# Designing a minibinder against an XRE family regulator

The most distinctive residue of this site was a glycine in a short loop between two helices, where the lack of a side chain left the backbone open to a partner. It belonged to the target, an XRE family transcriptional regulator from Cyanobacteriota. All structures and outcomes here were predicted by a model, and none was measured.

Target sequence: MVNKTVGLRQPEVSDLIRKLRHLTGLSQEQFAATLGVAFSTINRWENGHMQPSPLALKQIQTMLNELSHSPVIEVREQSQTLLDHYFSRLELRV

Starting binder, 83 residues: SNKITFLEFIADILEGKKKIKKLIKEKIGKGMSDEEIDDYYYSLIDNPESFKEGLKKIEDEELKKALIAQTRYNSKKPKEIFQ

Here is the predicted structure of the unmutated complex.
């Protein structure tokens, strides 16, 4: 179940997940509820024992895009930084 | 409407976190940096076992009550976040 071939991937998904969660102030349980996944899934993502599906990554990108419109300046700026770092425009091409 | 937006929910969460961080600095802080206080906060709320263990070590009743209240608020499920 856990994908162990992470050495070739550009973004470190576990870092992204942890930083996004801390940006929102949410616990692991609450972050999971927000995304509609099990608590154990968030834990595995953050520890690097599981990789999110492309659909889950899209949900994460969508959340970041919403946060980039936050009235809280720190949330707005940090979410944009995460978008730029983990979701480059080249990766968003279709 | 009774609905709360995702951004409003996150703003409320972060306001509560800010208040808790002030209490941590006042009641526990020994010159802790903002980053150290933030790490301590998440060490408590990341999961129920961490929270239960961390609460046992806190002697200040005001901080304990605030952490319990924050955790209860954080467990609310916002309606229609991505609807």
């Amino acid at each position: 179940m856990v994908n162990k071939t992470v050495g070739l991937r550009q973004p470190e998904v576990s870092d992204l997940i942890r930083k996004l969660r801390h940006l929102t102030g949410l616990s692991q349980e609450q972050f999971a509820a927000t995304l509609g996944v099990a608590f154990s899934t968030i834990n595995r993502w953050e520890n690097g024992h599981m990789q999110p599906s492309p659909l889950a990554l899209k949900q994460i990108q969508t959340m970041l895009n919403e946060l980039s419109h936050s009235p809280v300046i720190e949330v707005r700026e940090q979410s944009q930084t995460l978008l730029d770092h983990y979701f480059s425009r080249l990766e968003l091409r279709v | 409407s009774n609905k709360i937006t995702f951004l409003e929910f996150i703003a409320d969460i972060l306001e509560g976190k800010k208040k808790i961080k002030k209490l941590i600095k006042e009641k526990i802080g020994k010159g802790m940096s903002d980053e150290e206080i933030d790490d301590y906060y998440y060490s408590l709320i990341d999961n129920p076992e961490s929270f239960k263990e961390g609460l046992k070590k806190i002697e200040d009743e005001e901080l304990k009550k605030a952490l319990i209240a924050q955790t209860r608020y954080n467990s609310k499920k916002p309606k229609e976040i991505f609807q």

In the starting model, binder helix 1 laid Phe6, Leu7 and Ile10 across a largely nonpolar target surface that included Leu26, Met63 and Leu67. Helix 2 set Tyr42 against the target's His22 and that glycine, Gly25, while binder Asp46 formed a salt bridge with target Arg21. Helix 3 met the target at Glu29, and helix 4 reached its Gln30, Thr34 and Met63. Each mutant was made from the running best and compared with it.

## Helices 1 and 2 and their margins

Mutating lysine 17 to glutamine was expected to make no real difference. This helix 1 lysine only grazed target His22, and the glutamine only grazed target Gly25, so the charge seemed to contribute little. The starting design remained the running best.

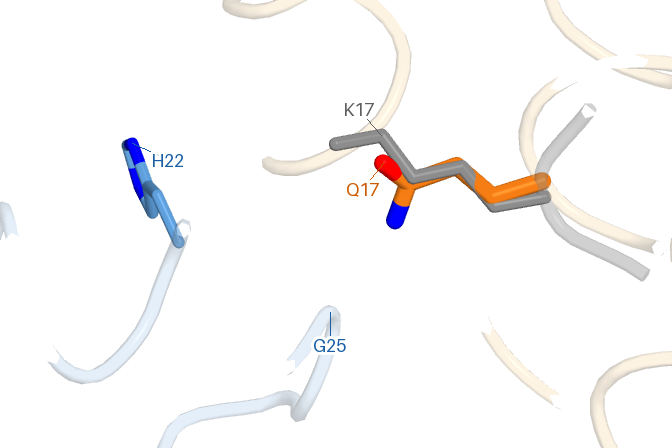
Lysine 17 to glutamine, with the old side chain in gray, the new one in orange, and target His22 and Gly25 in blue. These views use one predicted model apiece and draw its polar contacts as dashes; the description keeps to bonds found in a majority of the models.

Isoleucine 45 to histidine, together with tyrosine 73 to glutamine, was computed to be neutral and was not kept. On helix 2, histidine rested against target Ser27 as isoleucine had, suggesting that this small polar residue could accept either neighbor. Position 73, on helix 4, had no lasting target contact in either form, though binder Phe82 gained one with target Thr62.

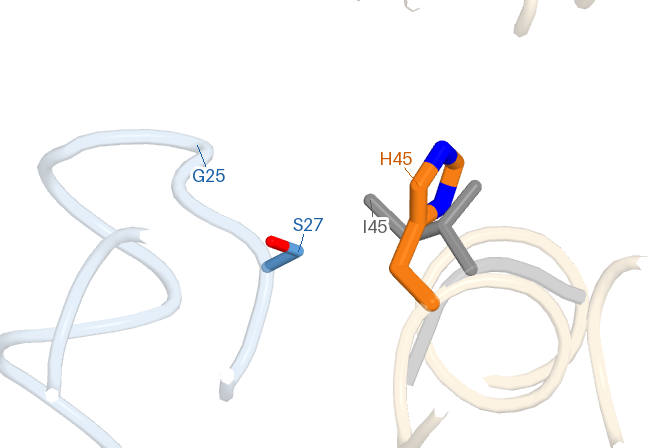
Isoleucine 45 to histidine, beside target Gly25 and Ser27.

Aspartate 12 to glutamate was expected to help, and this mutant became the running best. Neither side chain engaged the target steadily, so the contacts did not explain the gain. Glutamate generally suits a helix better than aspartate does, and it may have stabilized helix 1 without altering the charge.

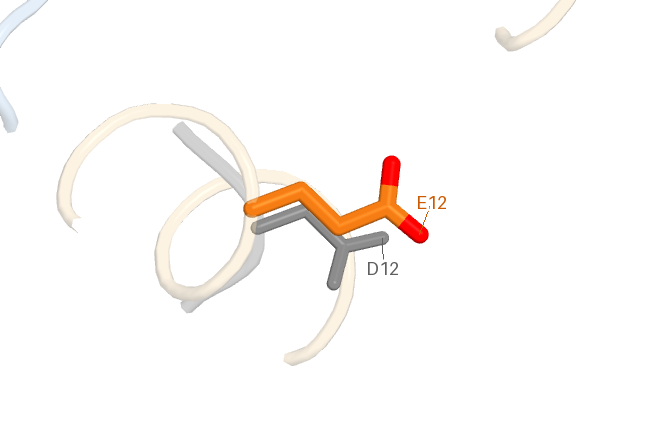
Aspartate 12 to glutamate, with no target residue near enough to be drawn.

The mutant combining leucine 7 to glutamate with isoleucine 45 to lysine was expected to be a much weaker binder and was dropped. Leu7 had lain against target Leu67, His69 and Ser70, and Ile45 against target Ser27, but the mutant could not be placed on the target with any certainty. A carboxylate beside the target's nonpolar Leu67 was a plausible cause, although the lysine could have contributed too.

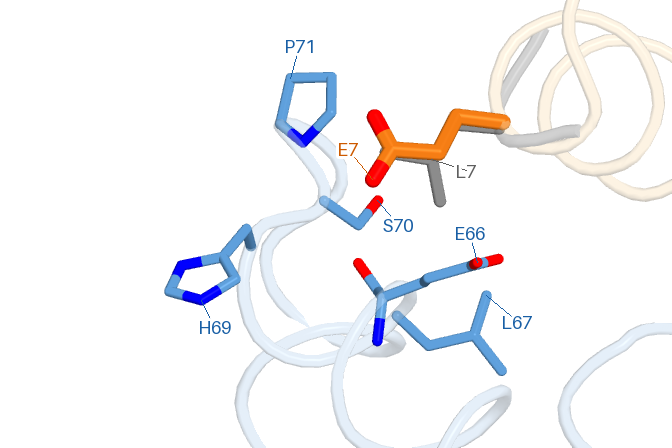
Leucine 7 to glutamate, near target Leu67, His69 and Ser70.

Changing asparagine 47 to tyrosine left predicted binding about the same, so asparagine stayed. In the loop after helix 2, it had no stable partner in the running best at this stage. The larger tyrosine just brushed target Gln28 and Asn43, and binder Tyr42 picked up target Arg21, with no evident benefit.

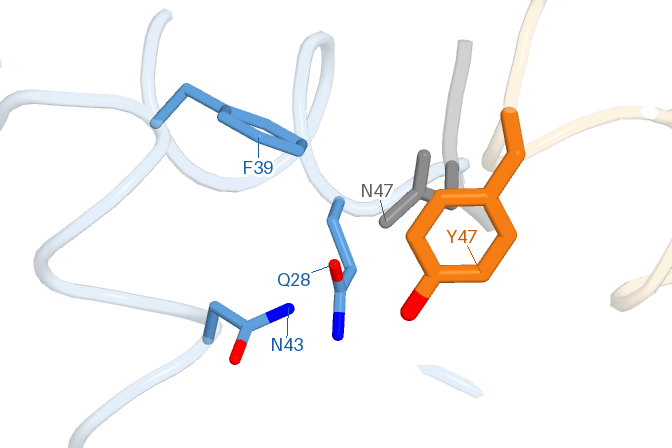
Asparagine 47 to tyrosine, with target Gln28, Phe39 and Asn43.

Phenylalanine 6 to tyrosine was computed to be unfavorable and was set aside. The helix 1 phenylalanine had nestled against target Met63, Glu66 and Leu67. Tyrosine kept Met63 and hydrogen bonded to target Thr34, but gave up Glu66 and Leu67, while binder Phe9 lost target Leu26. Accommodating the hydroxyl apparently cost more in nonpolar packing than the hydrogen bond returned.

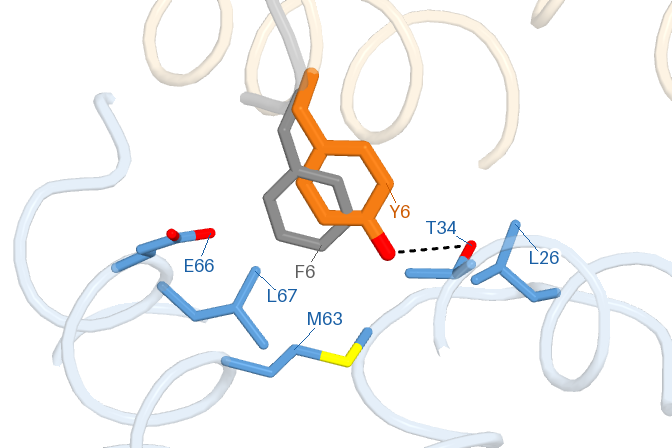
Phenylalanine 6 to tyrosine, among target Leu26, Thr34, Met63, Glu66 and Leu67.

## The surface around target His22 and Gly25

Tyrosine 42 to phenylalanine, paired with glutamate 59 to lysine, was expected to give a stronger binder, and both mutations were carried forward. The ring stayed against target His22 and Gly25 but lost its hydrogen bond to the His22 backbone, which therefore looked dispensable. Binder Asn47 also gained contact with target Phe39. Position 59, in a loop, had no steady target partner before or after, but an indirect effect of reversing its charge was possible, so neither mutation could take sole credit.

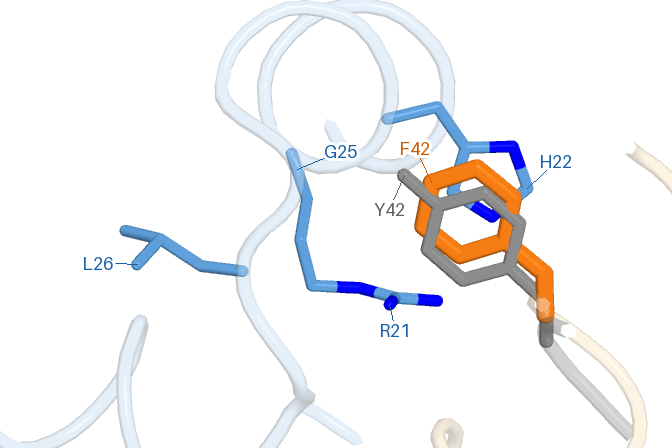
Tyrosine 42 to phenylalanine, beside target Arg21, His22, Gly25 and Leu26.

For alanine 11 to lysine with phenylalanine 42 to tryptophan, the computed effect was negligible, and the running best stood. The helix 1 lysine made fuller contact with target Val72 than alanine had, and tryptophan added target Leu26 to His22 and Gly25. Binder Phe82, meanwhile, lost target Met63. There seemed to be room for a larger ring at position 42, without a clear reward for filling it.

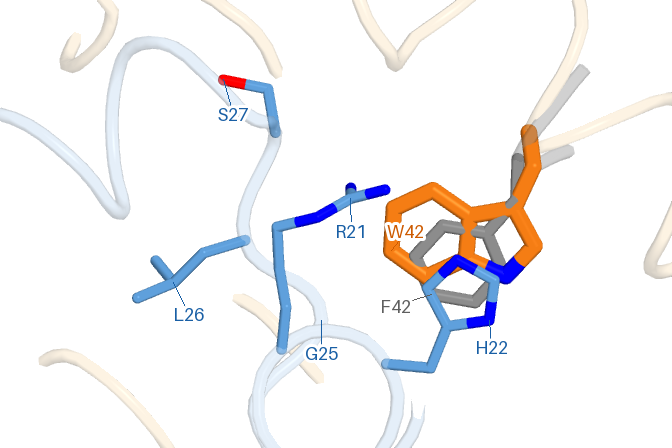
Phenylalanine 42 to tryptophan, near target His22, Gly25 and Leu26.

Tyrosine 41 to glutamine plus phenylalanine 42 to threonine was expected to hurt badly and was discarded. Tyr41 had only skimmed target Gly25, whereas Phe42 had covered both that glycine and His22. Neither replacement held a contact, and binder Ile45 and Phe82 came away from target Ser27 and Met63, respectively. A flat ring can lie close against the backbone at a glycine, and these smaller polar side chains probably could not supply that cover.

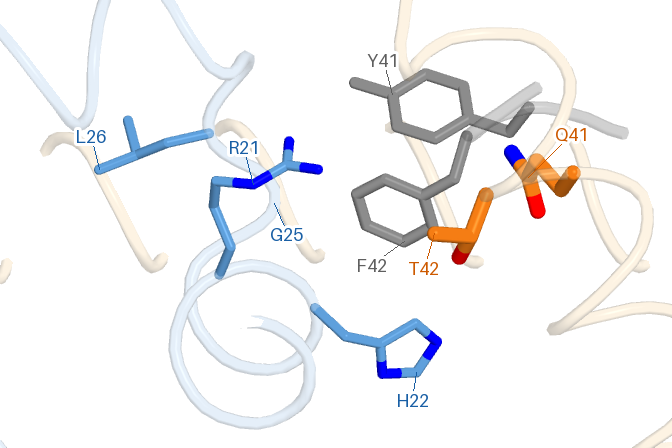
Phenylalanine 42 to threonine and tyrosine 41 to glutamine, with target Arg21, His22, Gly25 and Leu26.

## Helices 3 and 4, along target Glu29 to Thr34

Phenylalanine 6 to glycine, made with phenylalanine 82 to histidine, was computed to be strongly unfavorable, and neither was retained. Both rings had met target Met63, with Phe82 on helix 4 also touching target Thr34 and Thr62. Both positions now disengaged and the binder shifted, its Phe9 and Ile10 leaving target Leu26. New hydrogen bonds from binder Lys17 and Asp46 to the target backbone did not compensate. The likely problem was the lost hydrophobic cluster, perhaps compounded by a flexible glycine in helix 1.

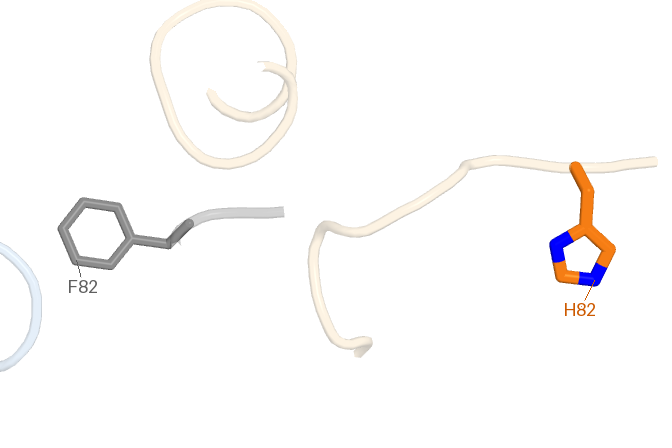
Phenylalanine 82 to histidine, with the old binder laid onto the new pose and no target residue near enough to be drawn.

On its own, phenylalanine 82 to tyrosine was expected neither to help nor to hurt, and it was not adopted. The phenylalanine's contacts gave way to glancing ones with target Thr34 and Glu66. Close packing here thus appeared less important than at position 6, where the same added hydroxyl had carried a predicted cost.

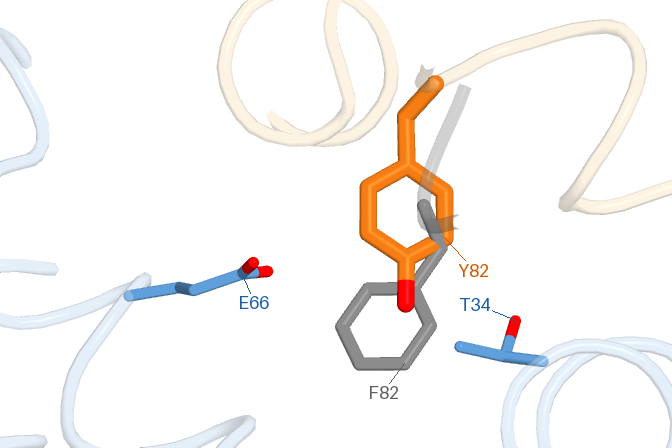
Phenylalanine 82 to tyrosine near target Thr34 and Glu66, with the old binder laid onto the new pose.

Proline 48 to glutamate and proline 78 to leucine were together computed to be favorable, and both entered the running best. At the start of helix 3, Pro48 had scarcely reached target Glu29. Glutamate settled against it and formed a backbone hydrogen bond, despite bringing like charges close. Proline lacks an amide hydrogen, so replacing it plausibly freed the backbone to donate that bond.

On helix 4, Leu78 leaned on target Gln30, where proline had met Thr34. Binder Asn47 gained a hydrogen bond and packing with target Gln28, while contacts from binder Leu7, Leu14 and Phe82 to target His69, Thr24 and Met63, respectively, lapsed. The benefit could not be assigned to either mutation alone.

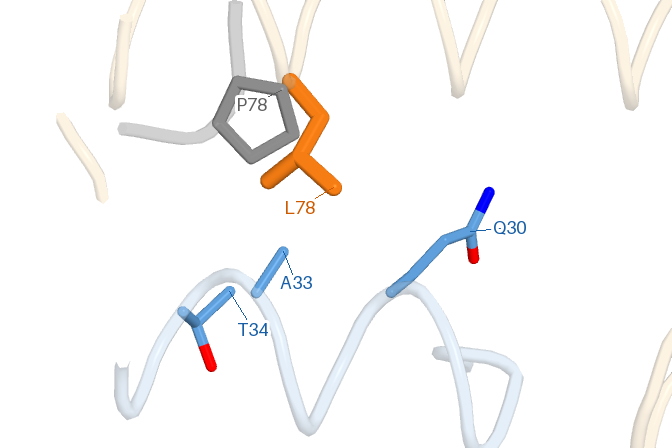
Proline 78 to leucine near target Gln30, Ala33 and Thr34, with the old binder laid onto the new pose.

With glutamate 48 to serine, the design was expected to be a weaker binder, so glutamate stayed. Serine had no lasting hold on target Glu29, binder Asn47 lost target Gln28, and the hydrogen bonding of binder Asp46 to Gln28 rearranged. Since serine also has an amide hydrogen, the absence of proline was evidently not enough. The longer glutamate may have helped seat this whole segment.

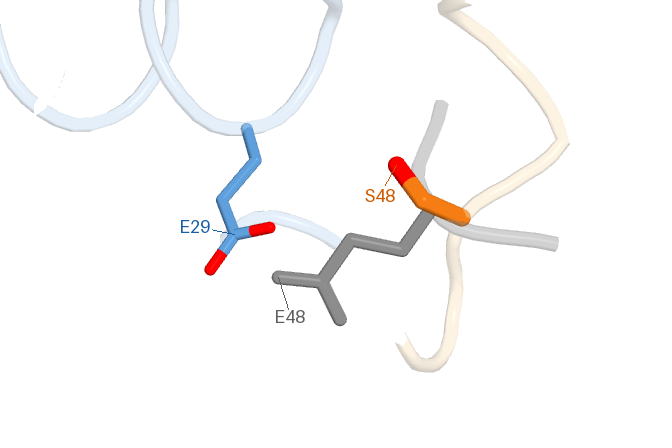
Glutamate 48 to serine, beside target Glu29.

## The helix 1 face and the segment from 42 to 48

Leucine 14 to phenylalanine with glutamate 48 to lysine was expected to hurt, and the pair was rejected. Leu14 had touched the target only lightly, whereas the ring pressed against its Leu23, Val72, Glu74 and Val75, and binder Lys18 gained a salt bridge to that Glu74. Yet Lys48 hardly reached target Glu29 despite the opposite charge, binder Asn47 again lost target Gln28, and binder Ile10 lost target Leu26. Those losses may have outweighed the gains, though the phenylalanine was never assessed alone.

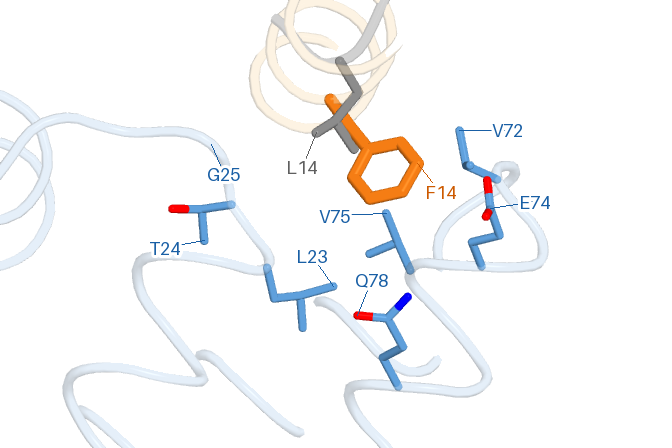
Leucine 14 to phenylalanine, among target Leu23, Val72, Glu74 and Val75.

Shortening leucine 7 to valine was computed to change little, and leucine was retained. Valine kept target Glu66 and Ser70 but no longer reached Leu67, and binder Asp46 came near the like charge of target Glu46. The position seemed to tolerate a smaller nonpolar side chain.

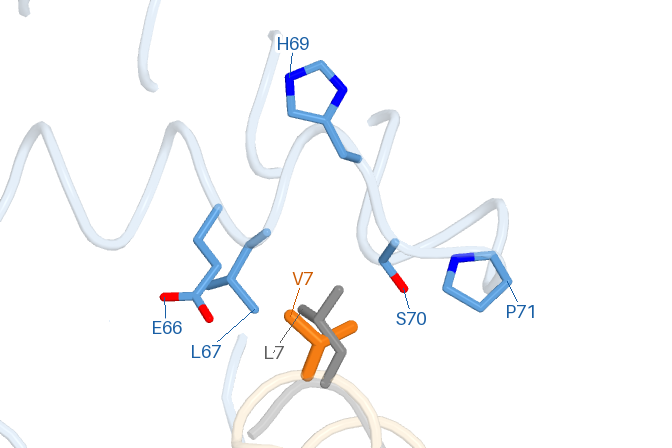
Leucine 7 to valine, near target Glu66, Leu67 and Ser70.

The mutant carrying phenylalanine 42 to alanine and glutamate 48 to tyrosine was expected to be a far weaker binder and went no further. Alanine still met target His22 but left Gly25. Tyrosine preserved the backbone hydrogen bond to target Glu29 without the glutamate's packing. Either loss could have mattered, but this was again consistent with a need for a ring at position 42.

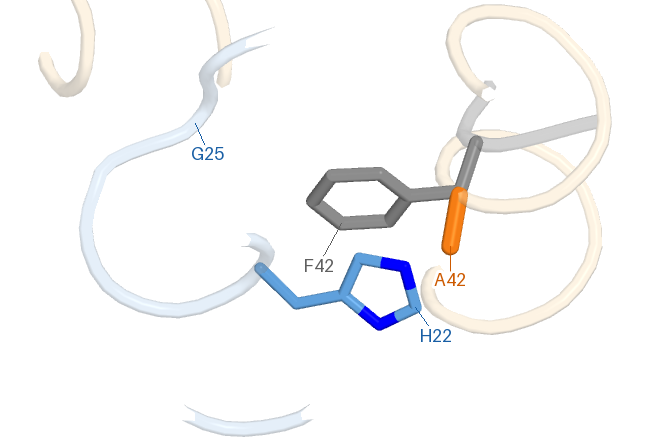
Phenylalanine 42 to alanine, beside target His22 and Gly25.

Isoleucine 10 to tyrosine, combined with phenylalanine 42 to tyrosine, was computed to be highly unfavorable and was not kept. Ile10 had fitted among target Thr24, Leu26 and Leu67, and tyrosine traded Leu26 for target Val75. Binder Leu7 and Ile13 lost target Glu66 and Leu26, respectively, while Tyr42 regained its bond to the target's His22 backbone but left Gly25. Because earlier designs had accommodated Tyr42, excess bulk at position 10 was the likelier cause, though it was not isolated.

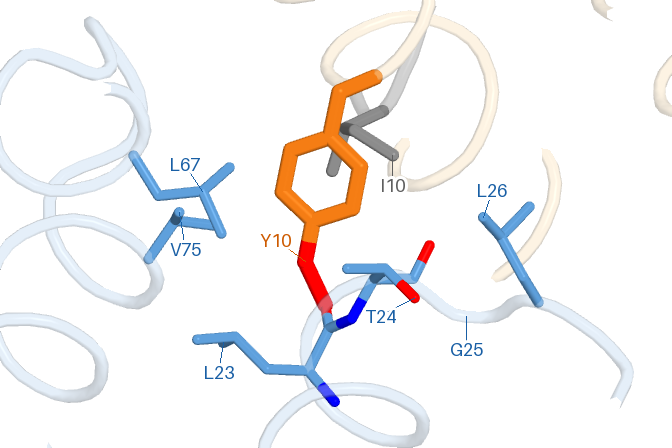
Isoleucine 10 to tyrosine, among target Thr24, Leu26, Leu67 and Val75.

Trimming isoleucine 13 to valine was expected to help, making this mutant the running best. Both side chains sat against target Gly25 and Leu26, so the contacts offered no explanation. Possibly the shorter branch let helix 1 fit more comfortably against the target loop.

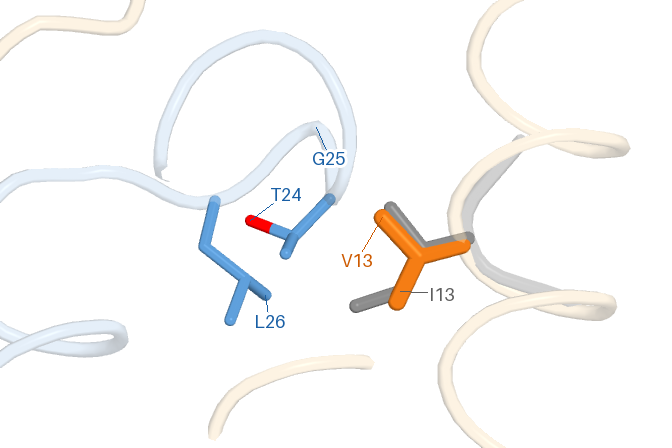
Isoleucine 13 to valine, with target Thr24, Gly25 and Leu26.

Asparagine 47 to leucine was computed to be unfavorable, and asparagine remained. By now it hydrogen bonded to target Gln28 and lay against target Phe39, whereas leucine held neither. Binder Glu48 also lost its backbone bond to target Glu29, and binder Phe6 lost target Thr34. The polar amide appeared to organize this loop once it was engaged, which would explain why tyrosine had been tolerated earlier, when asparagine had no steady partner.

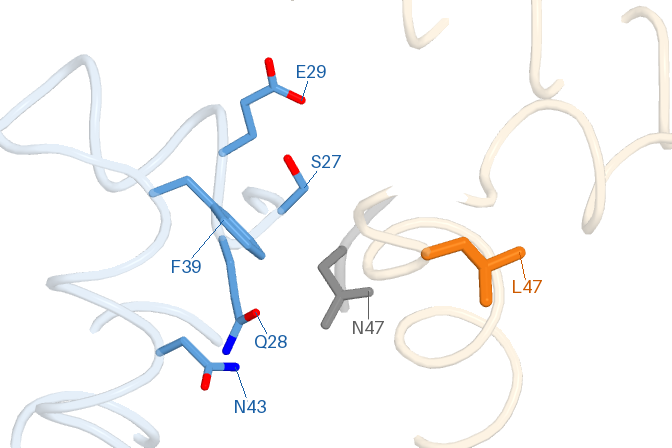
Asparagine 47 to leucine, near target Gln28, Glu29 and Phe39.

## The interface as a whole

The best design overall carried aspartate 12 to glutamate, isoleucine 13 to valine, tyrosine 42 to phenylalanine, proline 48 to glutamate, glutamate 59 to lysine and proline 78 to leucine. It was expected to be a much stronger binder than the start, and its interface was modelled with confidence.

Final sequence: SNKITFLEFIAEVLEGKKKIKKLIKEKIGKGMSDEEIDDYYFSLIDNEESFKEGLKKIKDEELKKALIAQTRYNSKKLKEIFQ

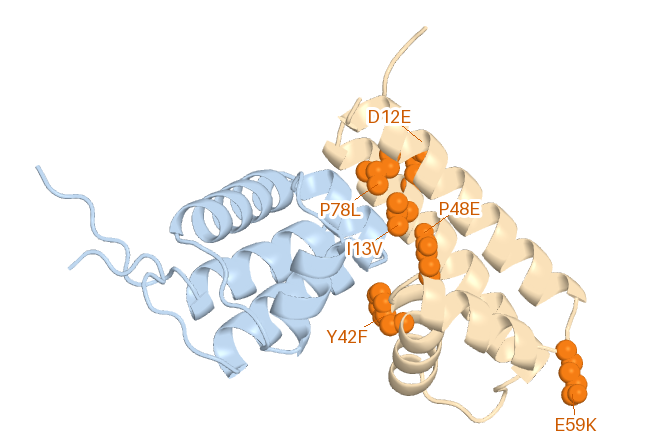
The final complex, with the target in pale blue, the binder in pale orange, and side chains that differ from the start as orange spheres.

The predictions favored a closely fitted nonpolar face on binder helix 1: phenylalanine at 6 against target Met63 and Leu67, leucine or valine at 7, isoleucine at 10, and a compact valine at 13 against target Gly25 and Leu26. They also favored an aromatic ring at binder position 42, phenylalanine or tryptophan, over target His22 and Gly25.

Beside that patch, the preferred chemistry was polar. Binder Asp46, never mutated, paired with target Arg21, while binder Asn47 and Glu48 hydrogen bonded to target Gln28 and Glu29, respectively. Helix 4 added Ser75, Leu78 and Phe82 along target Gln30, Ala33 and Thr34, with tyrosine also acceptable at 82.

The predictions argued against tyrosine at binder position 6, leucine at 47 and serine at 48. From paired mutations, and so less certainly, they also disfavored a negative charge at 7, a bulky ring at 10, lysine at 48, and removing the ring at 6 or 42. A new hydrogen bond or salt bridge was not enough to recommend a mutant when it came at the expense of that central packing.